Q: The most distinctive residue of this site is a phenylalanine on the target's first helix, exposed where a partner can cover it. The target is a PadR-like family transcriptional regulator from Euryarchaeota, and the binder is a 68-residue minibinder. What does the starting pair look like?
Target sequence: MKHLEKFRGSLKLLILYLLDKEDLHGYALMQKLSELFINYKPSSGVIYPTLQGLKRSGYIEYVKFEADEKSRNENKNNENENENKKNNHSKKLYRITDKGREYLKENDKKLKRIFEHINNINEFYDLGGKSLKEAMTIVIKEIPNLSEKQKKELKTVMTESSKKIKMILLGD
Starting binder: SERKLEFIKFVLVIMFLELKDEFIKEYGKYDENGELTPEIKEQIRELEEWFDDFLDDFEEEFRKEEKQ

Co-folded model of the target and the binder:
């Protein structure tokens, strides 16, 4: 998994960047990462293994609430309240460590390059790339069910769109 | 250049991860514990291996074309 592991390295730096600003739990990290990527929402299957790797490296830690036992005791004392729904601390907060901050600083150039990549992807999507990606996903899903008429029409549209894009960018 | 190659790979990995998530959403099967079945996990592993090999081939072809 050479290339996927390299991408996980980029996610590690982005997660450290976000945690350097504030302590966050996993759901909040996923939300903030999706705000950076606009059209890519990292799943729990991508994020939690990355967090485990960061924790094993000593770059992040769980925030240990001194009141975790107090919070449970207070919930016992307030059994009829719905505070448990809003104070569901089964979601642990993550905090960057000093070792994590050093790693982030040592990789500042790589982090800047990652943001350049993200900005270029976001600009592509603003040009209509999001709508194009969504349309292509539908085509891929429907390939087995396309009629011959649909195949001809899609071929024409795709061929003409490719030609026009090349004319704009290459000057043909 | 290596910078263009790095960016293209970054994009391709993101697109693959999105396709993997769509595959799980469309075809995922779960056991009574809410875990993906071993069959689906194996299919995901095979997709990931294929994609890793695809990127190795892509790098090789990209570098050949830049030398022309």

A: That phenylalanine is the target's F7, and the binder's first helix covers it with F10, V13, I14 and L17. The same helix reaches the target's H117, N120 and I121, while the binder's second helix sits over the target's M1 to L4. Charge matters too: the target offers K2, K6, R113 and K133, but also E116. Every structure and every binding effect discussed here comes from computer prediction, not from a laboratory measurement.

Q: Take a first design with three swaps in the binder: K to R at position 9, L to Q at position 55 and E to L at position 59. How does it compare with the start?

A: It is predicted to bind more weakly, so the start remains the baseline. Before the swaps, K9 lies near the target's K6, a like charge, while L55 and E59 both rest against the target's H3. Afterwards the model doesn't settle on a reliable placement, so there are no new contacts to read. R keeps the positive charge near K6, so that swap offers no obvious relief, but the three can't be separated.

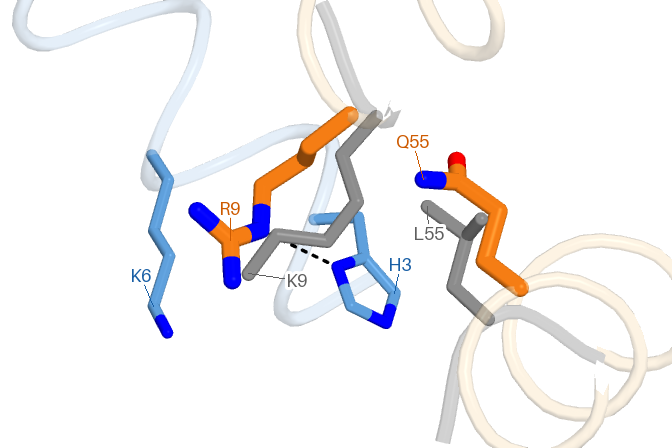
Close-up of K to R at position 9 and L to Q at position 55, with the target's H3 and K6; the old side chain is gray, the new one orange and the target's residues blue. Each close-up shows one of several predicted models, with close polar atoms joined by dashes; the text counts only contacts that most of the models share.

Q: Now a single swap on the second helix, D to E at position 52, facing the target's first residues. What changes?

A: This design is predicted to bind more tightly and becomes the baseline. D52 touches the target's M1 and K2, and its side chain hydrogen-bonds to the backbone of K2 and H3. E52 keeps all of that, adds contact with H3 and extends the backbone hydrogen bonds to L4. The likely reason is length: E carries the same charge on a longer side chain. The binder's E59 also gains a salt bridge with the target's K2, although L17 loses its contact with Y40.

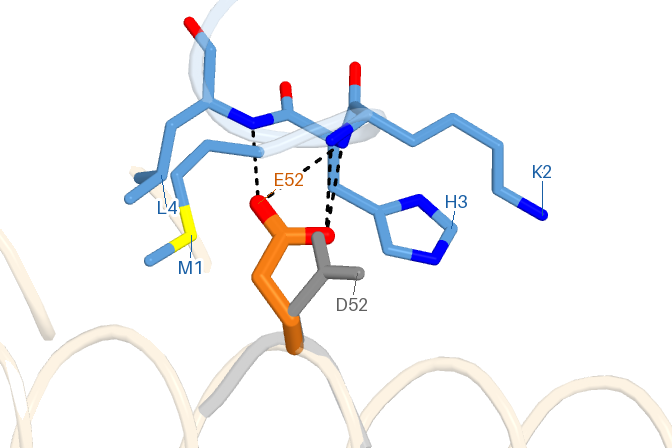
Close-up of D to E at position 52, with the target's M1, K2, H3 and L4; the old binder is laid onto the new pose.

Q: With E52 in place, what about E to R at position 18, E to R at position 22 and D to E at position 56?

A: Together they are predicted to diminish binding, and the baseline stands. E18 touches the target's Y40 and forms a salt bridge with K133. R18 finds the backbone of N39 but now sits near K133 with the same charge, which probably hurts. Position 22 has no steady contact before or after. At position 56, D pairs with K2 and hydrogen-bonds to H3, whereas E is left with only a marginal touch on H3. The shares of the loss remain unknown.

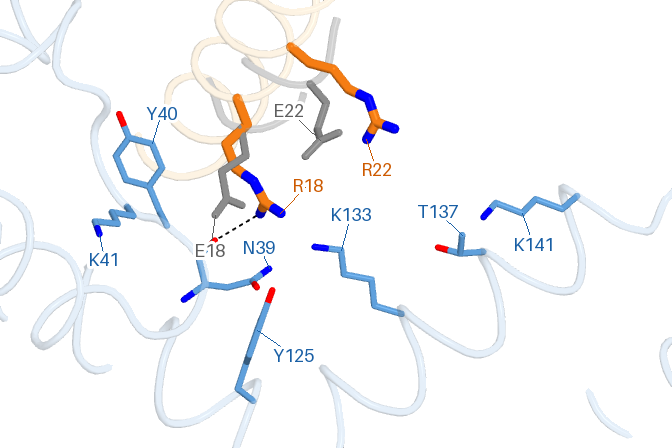
Close-up of E to R at positions 18 and 22, with the target's N39, Y40, K41, Y125, K133, T137 and K141.

Q: Next, R to M at position 3, near the start of the first helix, combined with E back to D at position 52?

A: This design is predicted to bind more weakly, and the baseline keeps R3 and E52. R3 forms a salt bridge with the target's E116; M3, which has no charge, makes only slight contact with R113 and E116. D52 gives up the contact with H3 and the hydrogen bond to the backbone of L4. Since the opposite swap at position 52 helped by itself, its reversal probably explains at least part of the loss. What M3 adds is unclear.

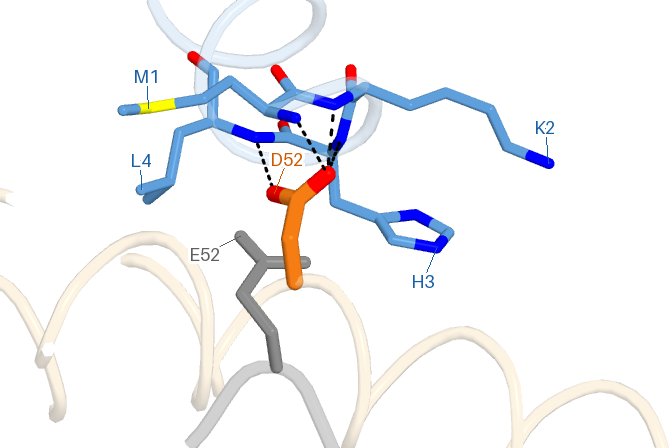
Close-up of E to D at position 52, with the target's M1, K2, H3 and L4.

Q: Suppose position 3 goes from R to Y instead, along with E to A at position 46 on the second helix?

A: The pair is predicted to boost binding, and both swaps join the baseline. The salt bridge from R3 to E116 disappears, but Y3 hydrogen-bonds to E116 and N120 and lies against R113 and H117. An aromatic ring with a hydroxyl can plausibly serve both the greasy and the polar sides of this patch. Position 46 has no steady target contact either way, so the contacts point to Y3, though no design tests it alone.

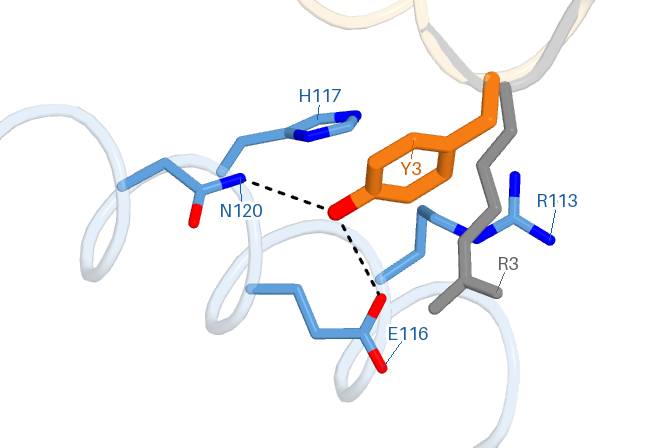
Close-up of R to Y at position 3, with the target's R113, E116, H117 and N120.

Q: From there, M to E at position 15, E to D at position 48 and E to K at position 49?

A: Predicted to be beneficial as a set, these three also enter the baseline. M15 has no steady contact, while E15 forms a salt bridge with the target's K133, a sensible match of opposite charges. D48 still rests on M1 and L4 as E48 did, and position 49 only grazes M1 with either residue. E15 brings the clearest new contact, but the gain belongs to the set.

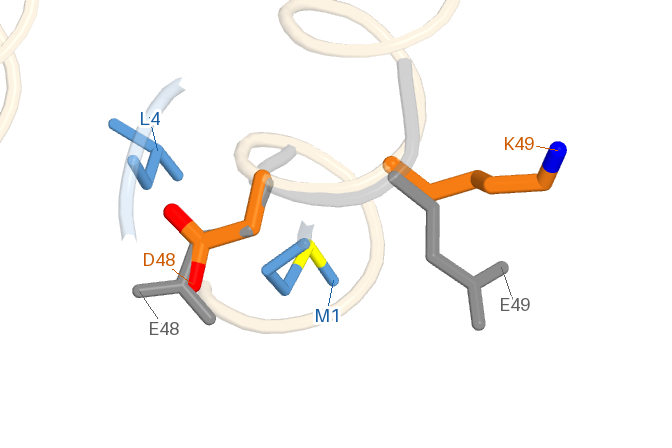
Close-up of E to D at position 48 and E to K at position 49, with the target's M1 and L4.

Q: What about two milder swaps, I to L at position 8 and L to A at position 55?

A: They are predicted to be neutral, and the baseline is unchanged. Position 8 doesn't steadily touch the target with either side chain. At position 55, both L and the smaller A rest against the target's H3, so the contact seems not to need the extra bulk.

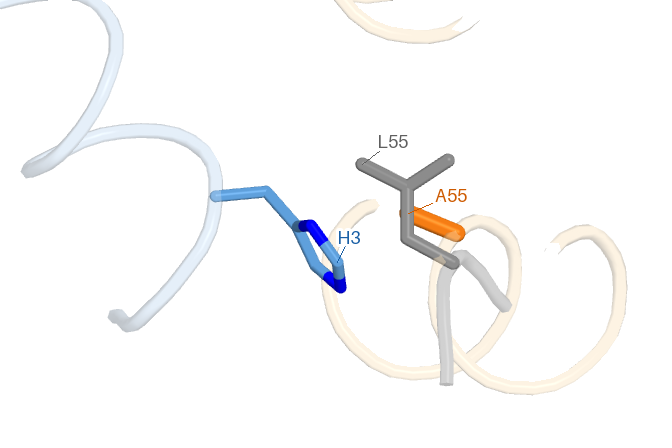
Close-up of L to A at position 55, with the target's H3.

Q: Then a bolder set on the greasy face: F to W at position 10, I to V at position 14, L to Q at position 17 and L to R at position 55?

A: This design is predicted to bind far more weakly, so none of it is kept. F10 is the hub of the first helix, touching the target's F7, F37, I114, H117, I118 and I121. I14 covers F7, F37 and Y40, and L17 also meets F7. With the swaps, the model gives no dependable pose. Altering size and polarity across one greasy patch may be too much, but no single swap can be blamed.

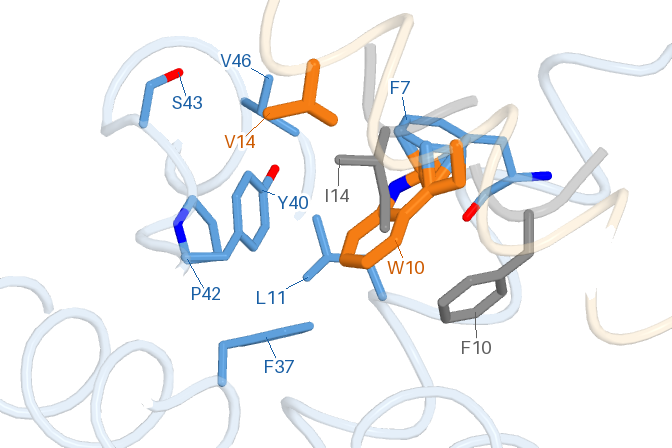
Close-up of F to W at position 10 and I to V at position 14, with the target's F7, L11, F37, Y40, P42, S43 and V46.

Q: Does the binder's own F7 accept a larger ring? Consider F to W at position 7, with D to S at position 56.

A: Binding is predicted to be far weaker, and the baseline holds. W7 still touches the target's H117, N120 and I121, and S56 still hydrogen-bonds to H3. The losses lie nearby: E6 no longer contacts R113 and H117, and V11 no longer contacts I121. The larger ring may disturb its neighbours, though D56S could contribute.

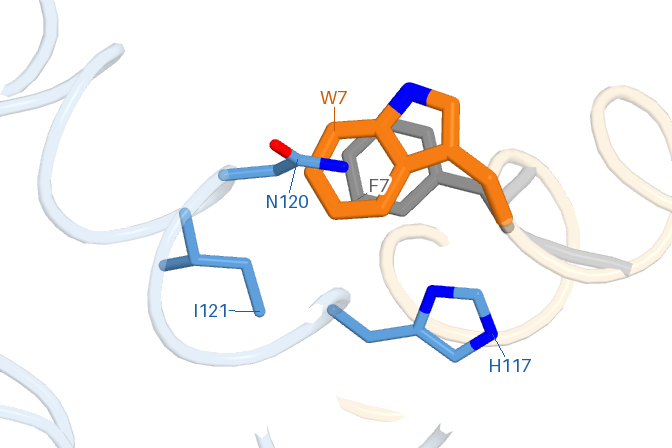
Close-up of F to W at position 7, with the target's H117, N120 and I121.

Q: And V to N at position 13, alone?

A: That swap is predicted to be deleterious, so V13 stays. Both side chains touch the target's F7, and L17 even gains contact with V46. The contact list therefore shows no loss; the likeliest reason is polarity, since N is a poor partner for an aromatic ring in a greasy patch.

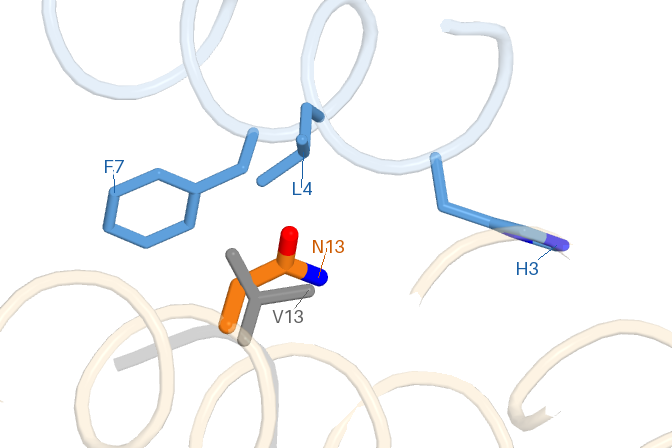
Close-up of V to N at position 13, with the target's H3, L4 and F7.

Q: How does L to A at position 55 look with no other swap beside it?

A: Its effect is predicted to be about nil, and the baseline keeps L55. A55 still rests on the target's H3, which suggests that a small side chain is enough here.

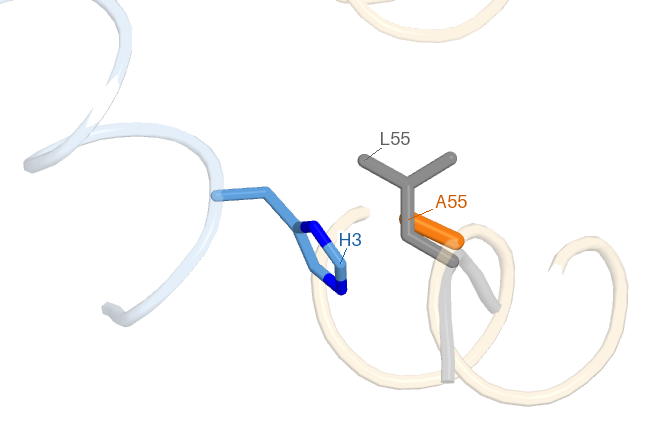
Close-up of L to A at position 55 as a single swap, with the target's H3.

Q: What if the binder's F7 turns polar, F to Q, while position 55 goes from L to S?

A: The design is predicted to bind more weakly, and the baseline stays put. Q7 gains hydrogen bonds to the target's H117 and N120 but loses I121, and E6 loses its contact with H117. S55 still touches H3. Trading a greasy ring for a polar chain probably costs more than the hydrogen bonds return, though S55 is not cleared.

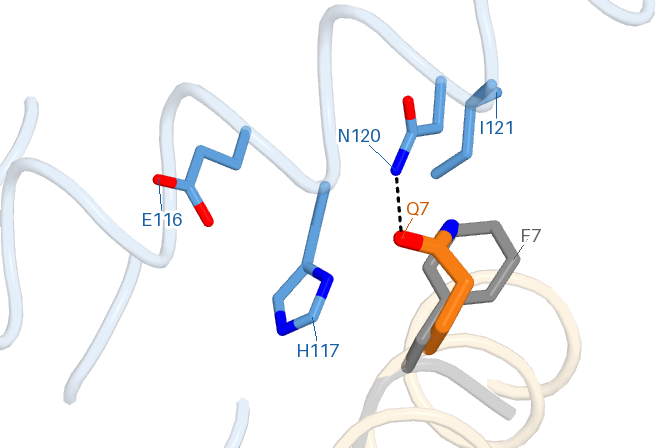
Close-up of F to Q at position 7, with the target's E116, H117, N120 and I121.

Q: Position 9 again, this time K to L by itself?

A: Little change is predicted, so K9 remains for now. The swap removes a positive charge near the target's K6 and gives L9 a contact with H3. Both sound helpful, yet the prediction doesn't move, and the contacts don't say why.

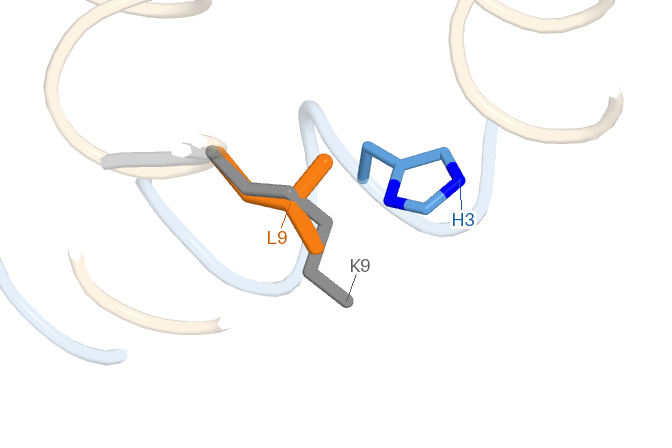
Close-up of K to L at position 9, with the target's H3.

Q: Four at once: E to Q at position 18, K to L at position 49, F to M at position 51 and D to P at position 56?

A: This set is predicted to bind far more weakly and is dropped. Many contacts look intact or richer: Q18 hydrogen-bonds to K133 and the backbone of N39 while keeping Y40, L49 reaches M1, and M51 stays on L4. P56 touches H3 without the hydrogen bond D56 made, and F10 loses F37. Proline tends to disrupt helices, so P56 is a reasonable suspect, but only that.

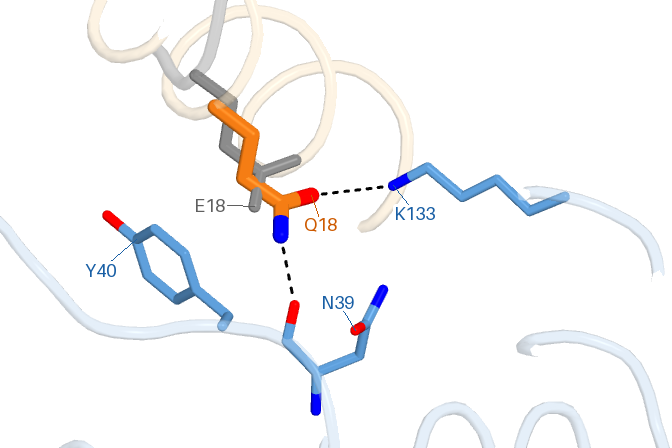
Close-up of E to Q at position 18, with the target's N39, Y40 and K133.

Q: What does D to A at position 21, near the end of the first helix, do?

A: It is predicted to diminish binding, so D21 stays. D21 hydrogen-bonds to the target's S43, and A21 has no steady contact. The lost polar partner is the likely reason, even though E18 picks up a hydrogen bond to the backbone of K41.

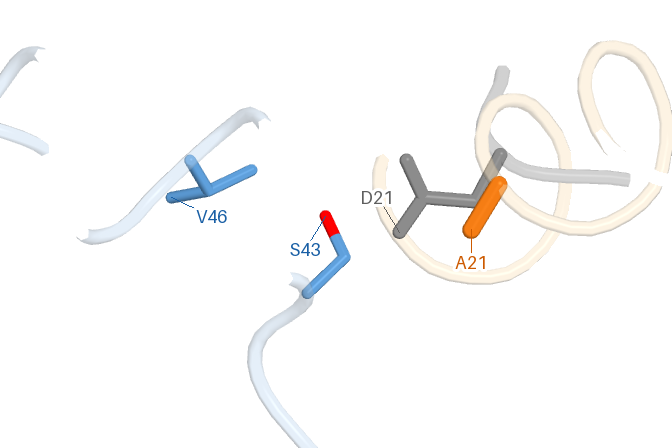
Close-up of D to A at position 21, with the target's S43 and V46.

Q: Now combine K to L at position 9, E to Q at position 18, L to M at position 47 and L to A at position 55?

A: The combination is predicted to bind more tightly, and all four swaps enter the baseline. L9 touches the target's H3, as does V13 now. Q18 keeps Y40 and adds a hydrogen bond to the backbone of N39. A55 stays on H3, and position 47 has no steady contact. K9L and L55A were each neutral alone, so the gain may come from Q18, M47 or the combination; no design settles which.

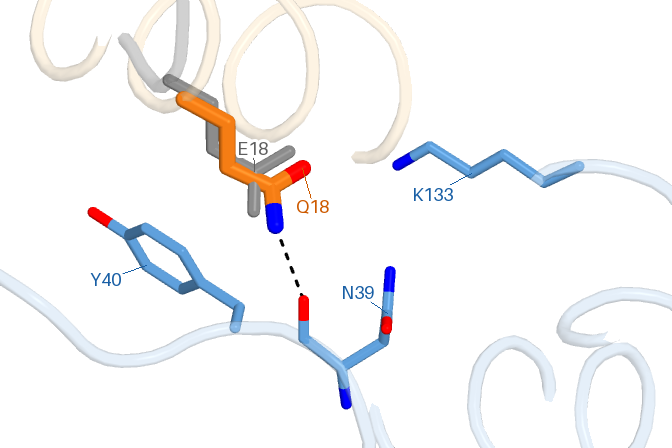
Close-up of E to Q at position 18 in the four-swap design, with the target's N39, Y40 and K133.

Q: On that baseline, F to Y at position 16 and E to A at position 60?

A: The two are predicted to be neutral together, and neither is carried forward. Y16 rests on the target's L4 just as F16 does, presumably because the ring is retained. Position 60 has no steady contact in either form.

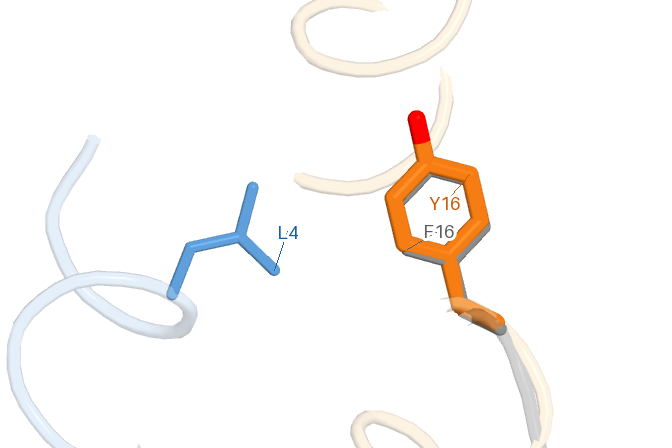
Close-up of F to Y at position 16, with the target's L4.

Q: And F to L at position 10, V to F at position 13, E to I at position 52 and D to A at position 56?

A: Binding is predicted to be far weaker, and the baseline survives. The swaps touch F10's broad greasy contacts, V13's place on H3 and F7, E52's backbone hydrogen bonds and D56's hydrogen bond to H3. No trustworthy pose emerges. Removing two negative charges beside the target's K2 may hurt, but the four effects can't be told apart.

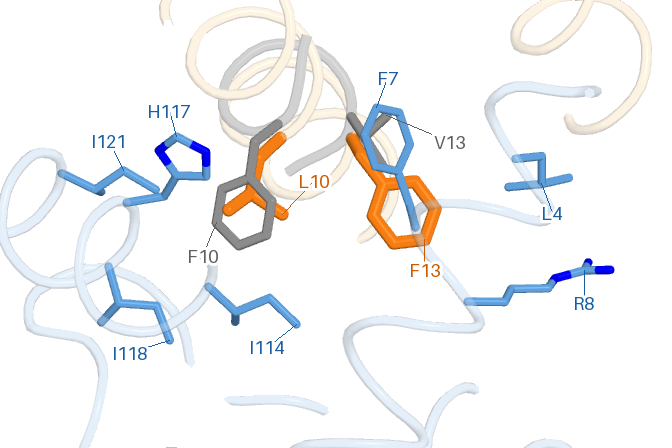
Close-up of F to L at position 10 and V to F at position 13, with the target's L4, F7, R8, I114, H117, I118 and I121.

Q: So which design ends up best overall?

A: The one carrying Y3, L9, E15, Q18, A46, M47, D48, K49, E52 and A55. It is predicted to bind far more tightly than the start, with a confident modelled interface.
Final binder: SEYKLEFILFVLVIEFLQLKDEFIKEYGKYDENGELTPEIKEQIRAMDKWFEDFADDFEEEFRKEEKQ

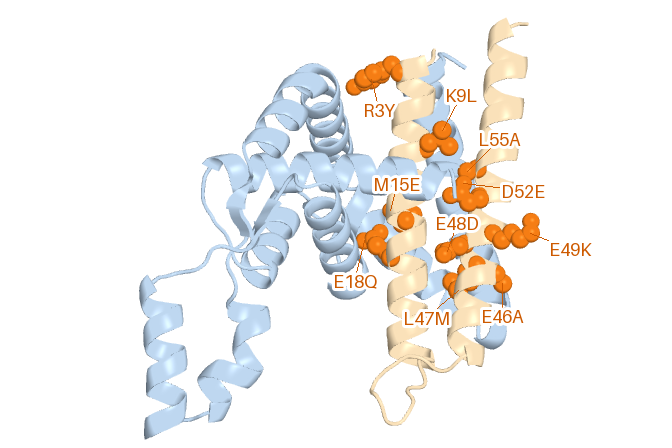
The whole final complex, target pale blue and binder pale orange, with the side chains that differ from the start as orange spheres.

Q: What does this target want from a binder?

A: The predictions favor a greasy first-helix face, with F7, F10, V13, I14 and L17 set against the target's F7, F37, H117 and I121. N at position 13 hurts alone; W or Q at 7, and W or L at 10, appear only in losing sets, so caution is wiser than certainty there. Around this face, polar partners matter. D21 is worth keeping for S43, Y3 suits the mixed patch around E116 and N120, and E15 suits K133, though Y3 and E15 were judged only within sets.

On the second helix, E52 is the clearest lesson: its longer acidic side chain beats D by reaching the backbone of K2, H3 and L4. D56 is best left alone, since E, S, P and A there all sit in losing sets. Position 55 accepts L or A, position 9 accepts K or L, and an aromatic ring at 16 can be F or Y. What to avoid is polarity in the greasy face, positive charge near K133, and several simultaneous changes to the core contacts.